The binder in this study covers a patch of phosphatidylethanolamine-binding protein where proline-bearing loops, a tryptophan on a strand and the helix near the C-terminus come together. Much of this surface is nonpolar, with some charged residues nearby.

Target sequence: MATGENTANKFKEYEVVPDVIPKAPSAFIKIDFKGGVSANLGNELTPRQVKDVPSVDWEADSSALYTLVKTDPDAPSRTDPKFREWHHWLVVNIPGKDVSQGETLSEYVGCGPPPNTGLHRYVYLVYKQSGKISDKEHGHLTNRSGDNRGGWSIAKFAAKHHLGDPVAGNFFQAQFDDYVPELYKQLGA

Starting nanobody (VHH): QVQLVESGGGLVQTGGSLRLSCAASGRLFGLMRIGWFRQAPGKEREFVSSITWRGGSTFYANSVKGRFTISRDNAKNTVYLQMNSLKAEDTAVYYCAAQYVMFNNPNQEDFVDYWGQGTQVTVSS

Structure prediction before any mutation:
Amino acid sequence: MATGENTANKFKEYEVVPDVIPKAPSAFIKIDFKGGVSANLGNELTPRQVKDVPSVDWEADSSALYTLVKTDPDAPSRTDPKFREWHHWLVVNIPGKDVSQGETLSEYVGCGPPPNTGLHRYVYLVYKQSGKISDKEHGHLTNRSGDNRGGWSIAKFAAKHHLGDPVAGNFFQAQFDDYVPELYKQLGA
Amino acid sequence: QVQLVESGGGLVQTGGSLRLSCAASGRLFGLMRIGWFRQAPGKEREFVSSITWRGGSTFYANSVKGRFTISRDNAKNTVYLQMNSLKAEDTAVYYCAAQYVMFNNPNQEDFVDYWGQGTQVTVSS
């Protein structure tokens, strides 16, 4: 069970603050994958374990709209992050915590860290919206291509839409495994 | 460890044709985009064309569309760039390049994971 202090401390310890966001979230996102594994503030999971979209849960106001993002600041590697960030999932206008009823701007892509790039951080953030948002410039990104996913910034997206600071977060780390070639084929290799 | 070896450069007159080859070897090159960048004297290196190895999807810079054709031969592990209707402005060192498809925008050299040594193409008027 993570507390707000534990969540914030781990975001600072793993340098998600300031690499991704200027201020740590105060609450935890529960993130569960098929096969019974979960994200827990920096633990290592494998690309194969996280290939399918997870269930996500946070303390949501049932009358509010939320934005959910999964993003990798370590593209192509943590030591040379030229294209920080590569975003893996972006859903806006989520009513309460019902992610399936939100508007998907970027379809879920599993983890695809290249060989010999070490651990990548895969960061999940939730923002509370002040009203409905639309972003025709971003458009809709499918999970069949990596185009327009890299060189992206959740901080800039949040500023553009006046989302403020994230209200909840979590992350895990992953490195190359034998599933990654299958993901690359999905993306058009 | 992907290795890229270019060949086929040379001197050609305006309006002529050349075919560049890039032989690829090593681990996982079959999951990459392989293609070409070029660098003219005094200019920055720029994207020319690429093809995804497995899917065969092709990409071209606007300046070469309709004149250049990229293709691959799976049996020889080789990518070809057929360059027709050559112009003086096509004079450059042409570099074979390979990129993992995971990353954004195949036109940016910053995403190139492996480079060849380059081959000179000179188009005389």

Numbering is sequential along each chain. Every structure and outcome here comes from computation, with nothing measured in the lab.

At the start, the binder's CDR1 loop lies against target P115, F176 and the helix carrying Y184. CDR2 meets target K185 and the terminal A189, while CDR3 spreads across target P76, F83, W86, P114 and Y184. Each variant is built on the best design so far.

## Variant 1: V101L

Problem: What does the larger side chain of V101L do in CDR3?

Solution: It is predicted to destabilize the complex, so valine stays. V101 rests against target A189, but the variant cannot be placed reliably, leaving the cause unclear.

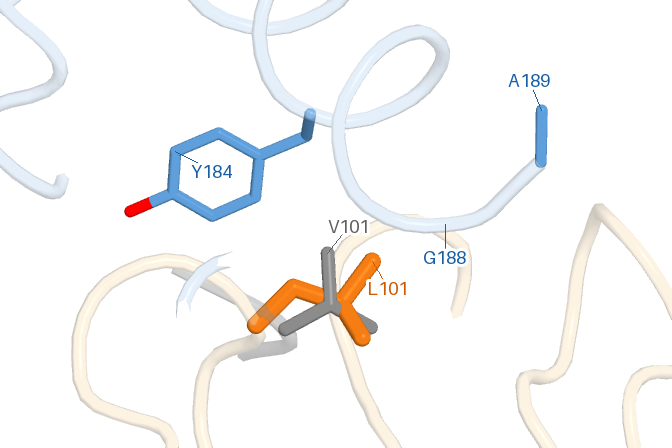
V101L beside target Y184, G188 and A189, with the old side chain gray, the new one orange and target residues blue. In every panel, a dashed line is a polar contact in that particular model; the text counts only contacts that most of the models share.

## Variant 2: Q108I

Problem: How does Q108I, a polar-to-nonpolar swap in CDR3, fare?

Solution: The mutation is predicted to stabilize the complex and is kept. Neither residue touches the target consistently, and binder L31 loses target K185 and A189, so the contacts do not explain the gain.

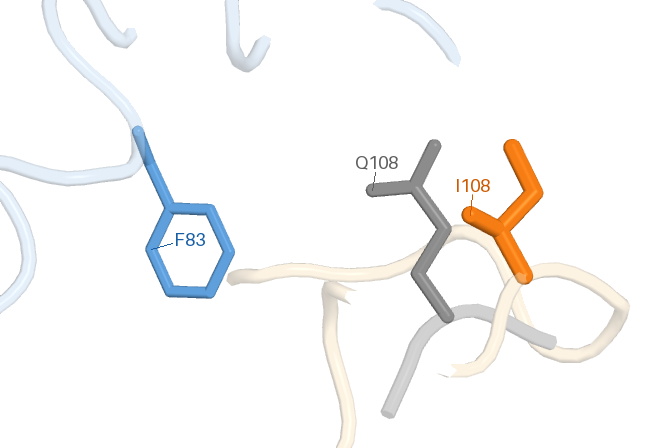
Q108I shown with target F83.

## Variant 3: G55R+F103Y

Problem: What happens with G55R+F103Y, which adds a charge to CDR2 and a hydroxyl to CDR3?

Solution: Together they are predicted to stabilize the complex, and both carry forward. Position 55 trades a backbone hydrogen bond with target A189 for packing against G188 and A189, despite approaching the target's similarly charged R144. Y103 keeps the old ring's contacts with target A75, P76, W86 and P114, but not F83. Binder L31 regains target K185 and A189, while binder T52 loses A189. Closer packing around the target's tail may help, though neither mutation is tested alone.

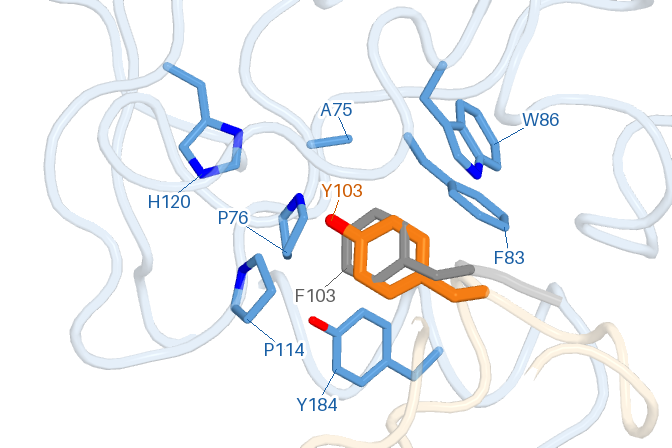
F103Y among target A75, P76, F83, W86 and P114.

## Variant 4: L31F+M102R

Problem: How does the target receive L31F+M102R, a ring in CDR1 and a charge in CDR3?

Solution: The prediction is a less stable complex, and the pair is dropped. F31 adds contact with target Y184. R102 gains a hydrogen bond to the target's G112 backbone but gives up methionine's packing against W86, G112 and L187. Placing a charge in these nonpolar surroundings may be costly.

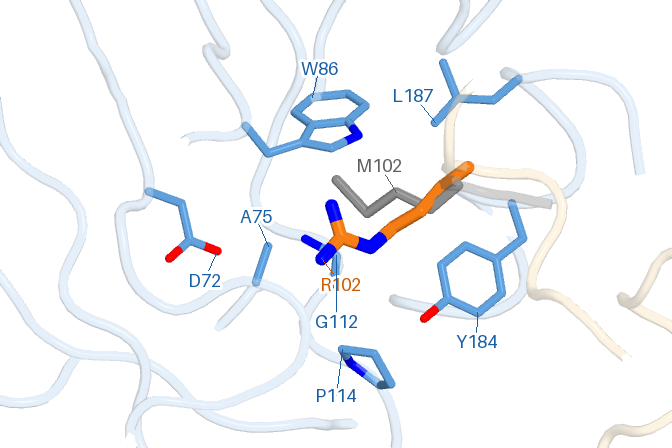
M102R with target D72, W86, G112, Y184 and L187.

## Variant 5: D110I

Problem: Does removing a CDR3 charge with D110I matter?

Solution: Predicted stability is about the same, so D110 remains. Aspartate only grazes target K82, and isoleucine grazes K82 and F83, suggesting a peripheral position.

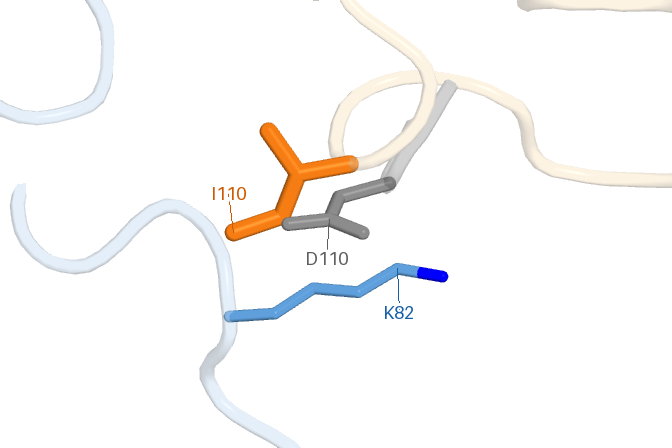
D110I next to target K82.

## Variant 6: Y100M+M102N

Problem: What follows from Y100M+M102N in CDR3?

Solution: This pair is predicted to destabilize the complex and is set aside. M100 loses the tyrosine's contacts with target P114 and P115. N102 retains the backbone hydrogen bond to target W86 but no longer packs against W86, G112 or L187. Both still reach target Y184, and either loss of nonpolar contact could be responsible.

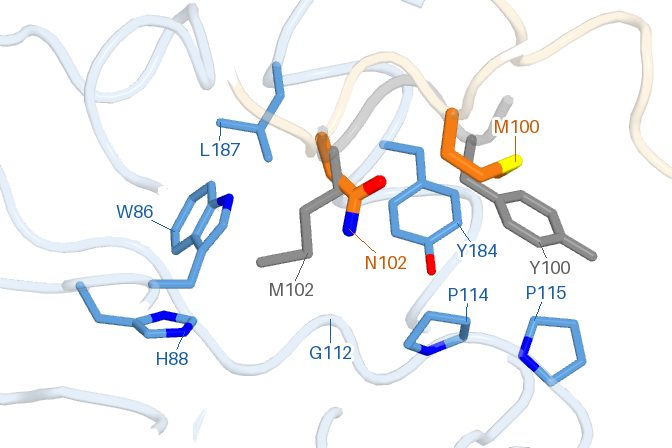
Y100M+M102N with target W86, G112, P114, P115, Y184 and L187.

## Variant 7: R54S

Problem: What does shortening a CDR2 side chain with R54S do?

Solution: It leaves predicted stability essentially unchanged, and R54 stays. Arginine lies against target K185 and A189, whereas serine just brushes A189. A new backbone hydrogen bond between binder R55 and target A189 may compensate.

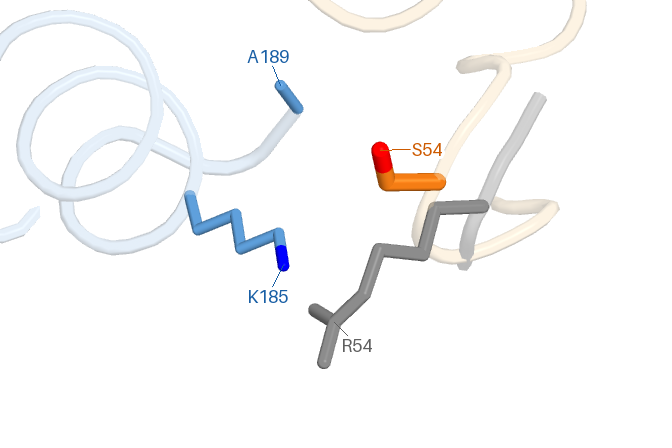
R54S near target K185 and A189.

## Variant 8: M102S+N104R

Problem: How does CDR3 respond to M102S+N104R?

Solution: The complex is predicted to be destabilized, so neither mutation is kept. S102 still meets target Y184 and L187 but loses G112 and W86, including the backbone hydrogen bond. Position 104 only skims the loop around target D147 before and after, making position 102 the likelier cause.

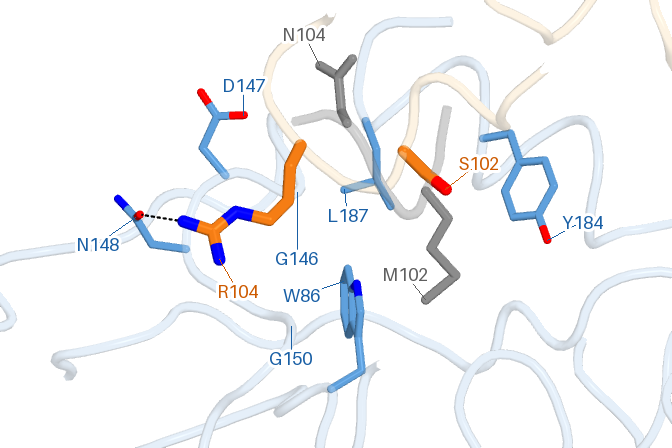
M102S+N104R with target W86, D147, N148, Y184 and L187.

## Variant 9: V101L

Problem: What does V101L do with Q108I, G55R and F103Y in place?

Solution: Again it is predicted to destabilize the complex and is discarded. Valine touches target L187, G188 and A189. Leucine loses L187, although binder N104 gains a hydrogen bond to target D147. The compact valine may simply fit the end of the helix better.

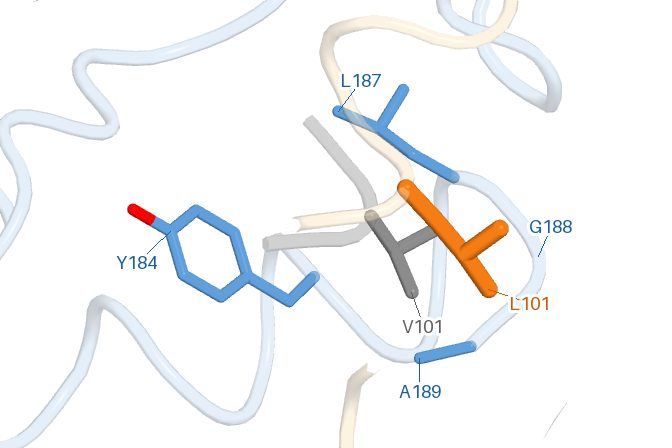
V101L against target Y184, L187, G188 and A189.

## Variant 10: L31M

Problem: What comes of L31M, an unbranched side chain in CDR1?

Solution: A more stable complex is predicted, making this the best design so far. Methionine keeps target P181 and exchanges K185 and A189 for the aromatic F176 and Y184. Its flexible, sulfur-containing chain plausibly suits those rings. Binder R55 also gains hydrogen bonds to the backbone of target K185 and A189, and binder T52 returns to A189.

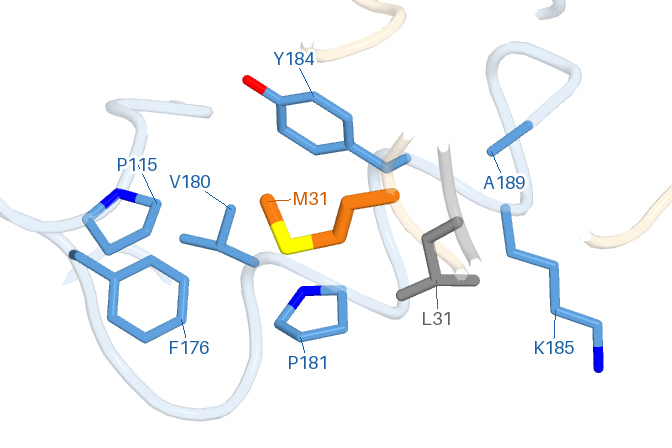
L31M among target F176, P181, Y184, K185 and A189.

## Variant 11: M31I

Problem: How does M31I compare at the same position?

Solution: Isoleucine is predicted to destabilize the complex, so M31 stays. It holds target P181 and Y184 and picks up K185, but loses F176. Of the residues tried here, only methionine reaches that ring, which may explain its advantage.

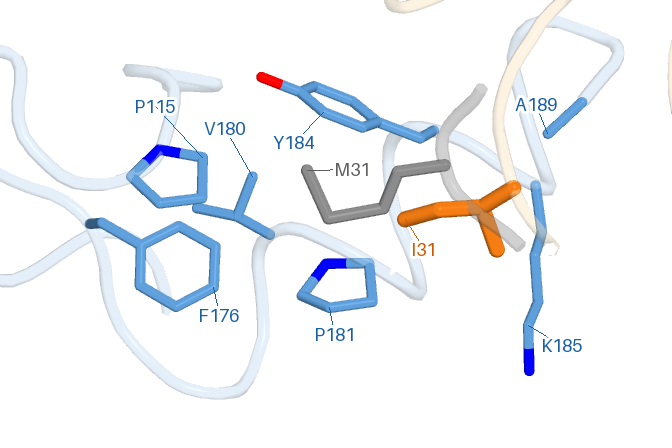
M31I with target F176, P181, Y184 and K185.

## Variant 12: Y100D+F111Y

Problem: What happens when Y100D+F111Y alters two CDR3 aromatics?

Solution: The variant is predicted to destabilize the complex severely and is rejected. Beforehand, Y100 contacts target P114, P115 and Y184, and F111 contacts target P76, K82 and F83. Afterward, no trustworthy arrangement emerges. An acid replacing a ring against prolines is a plausible cause, but is not isolated.

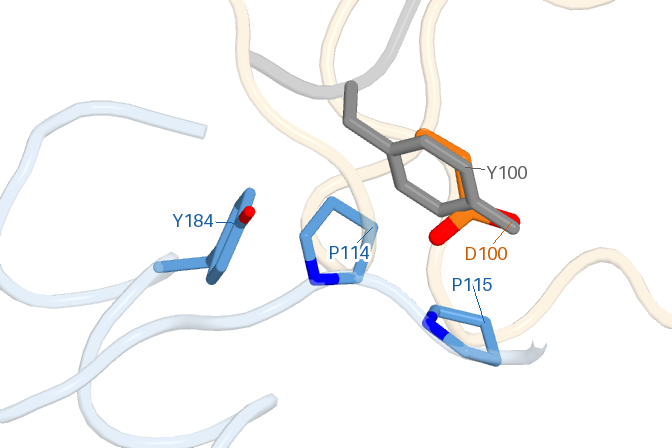
Y100D laid onto the earlier design's pose, with target P114, P115 and Y184.

## Variant 13: R54E+Y100S

Problem: What is the effect of R54E+Y100S, a charge reversal in CDR2 with a smaller residue in CDR3?

Solution: Predicted stability falls, and the pair is dropped. E54 keeps target K185, whose charge it complements, and gains a backbone hydrogen bond with A189. S100, however, loses target P114 and P115 and scarcely reaches Y184, while binder M31, M102 and Y103 also shed contacts. The missing ring probably outweighs any electrostatic benefit.

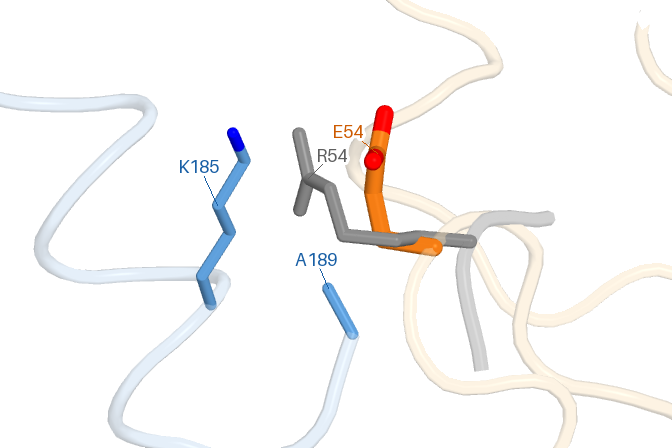
R54E beside target K185 and A189.

## Variant 14: T52I+N105W

Problem: How does T52I+N105W, adding nonpolar bulk to CDR2 and CDR3, fare?

Solution: A large destabilization is predicted, so neither is kept. N105 only brushes the target, whereas W105 settles against target F83, G150 and G151. Meanwhile, I52 loses target A189, binder M31 leaves target F176 and P181, and binder R55 loses its hydrogen bond to target K185. The new packing apparently cannot offset these losses.

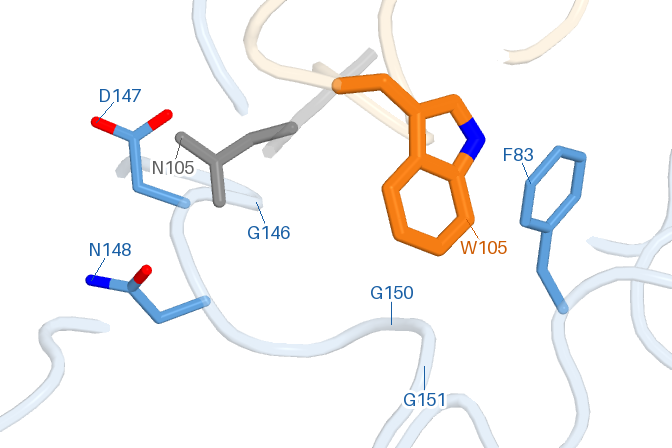
N105W with target F83, D147, N148, G150 and G151.

## Variant 15: M102L

Problem: What does M102L, one nonpolar CDR3 residue for another, change?

Solution: It is predicted to destabilize the complex, and methionine remains. Leucine preserves the contacts with target W86, G112, Y184 and L187, so its own partners do not explain the result. Its branched shape may shift the binder: Y100 loses target Y184, T52 loses target A189, and R55 loses its hydrogen bond to target K185.

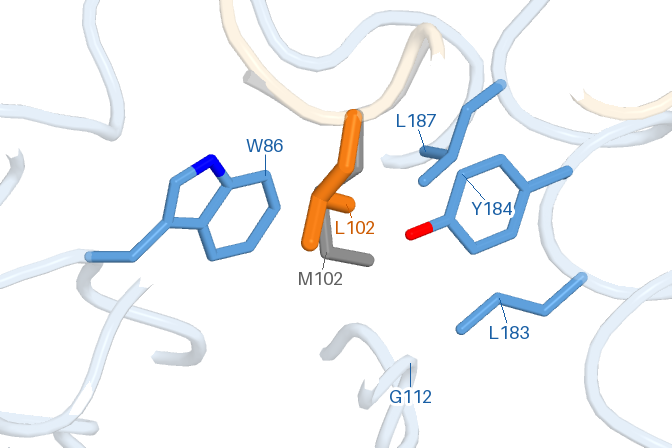
M102L among target W86, G112, L183, Y184 and L187.

## Variant 16: T52I

Problem: What does T52I do by itself?

Solution: Alone, it is predicted to destabilize the complex strongly, so T52 stays. Isoleucine loses threonine's contact with target A189, and binder R55 loses its hydrogen bonds to target K185 and A189. The small, polar threonine may help position CDR2 against the target's tail.

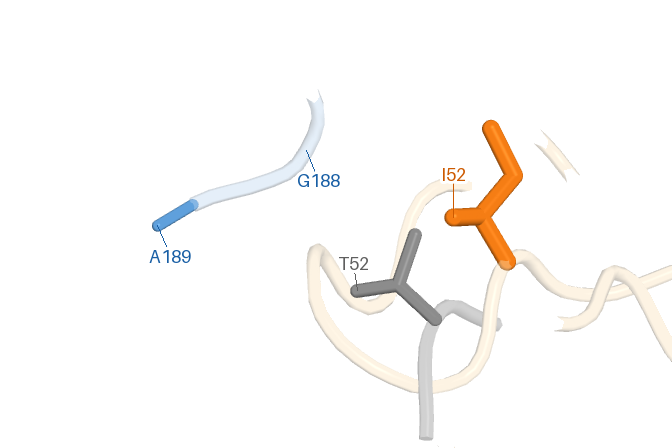
T52I near target G188 and A189.

## Variant 17: G30P

Problem: How does stiffening CDR1 with G30P affect the complex?

Solution: Predicted stability drops sharply, and glycine is retained. Both residues only graze target A189, so the contacts offer no explanation. Proline may forbid a backbone shape that the loop needs.

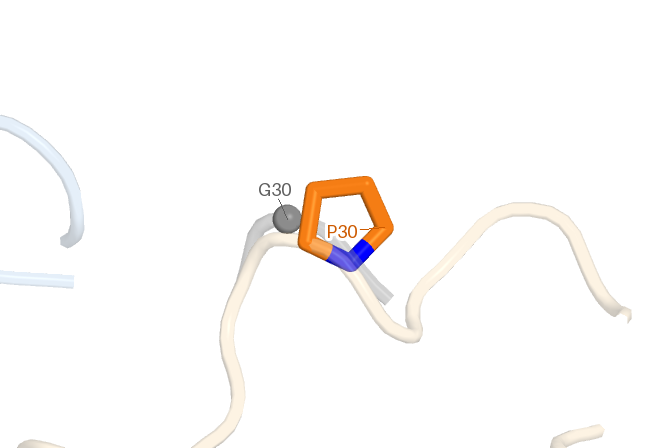
G30P, with no target residue close enough to draw.

## Variant 18: L28I+F111L

Problem: What results from L28I+F111L, nonpolar swaps in CDR1 and CDR3?

Solution: The pair is predicted to destabilize the complex and is not adopted. I28 keeps target P115 but loses F176, while L111 keeps target F83 but loses P76 and K82. Reduced reach at either position could account for the outcome.

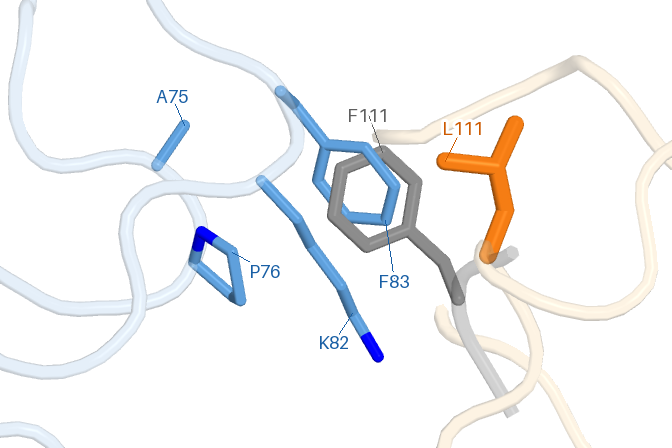
F111L with target A75, P76, K82 and F83.

## The resulting design

The best design overall carries L31M+G55R+F103Y+Q108I. Its complex is predicted to be far more stable than the starting one, with moderate confidence in the modelled interface.

Final sequence: QVQLVESGGGLVQTGGSLRLSCAASGRLFGMMRIGWFRQAPGKEREFVSSITWRRGSTFYANSVKGRFTISRDNAKNTVYLQMNSLKAEDTAVYYCAAQYVMYNNPNIEDFVDYWGQGTQVTVSS

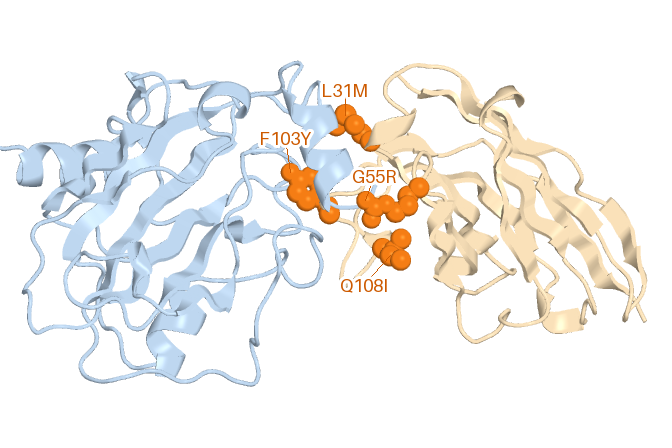
The whole final complex, with the target pale blue, the binder pale orange and side chains that differ from the start as orange spheres.

## What this target wants

The predictions favor nonpolar side chains of particular shapes. In CDR3, that means methionine at 102, packed against target W86, G112, Y184 and L187, with its backbone hydrogen-bonded to W86. They also favor aromatic rings: Y100 on target P114, P115 and Y184, Y103 on target P76 and W86, and F111 on target F83, although these positions are changed only in paired mutations.

In CDR1, the favored L28 and M31 both reach target F176. At the target's tail, the predictions prefer the binder's compact V101 and T52, with R55 hydrogen-bonding to the target backbone. Binder positions 54 and 110 appear more tolerant.

The changes to avoid, by these predictions, are proline at 30, isoleucine at 31 or 52, leucine at 101, replacing methionine at 102 and removing the ring at 100. Even a conservative nonpolar swap can lower predicted stability on this surface.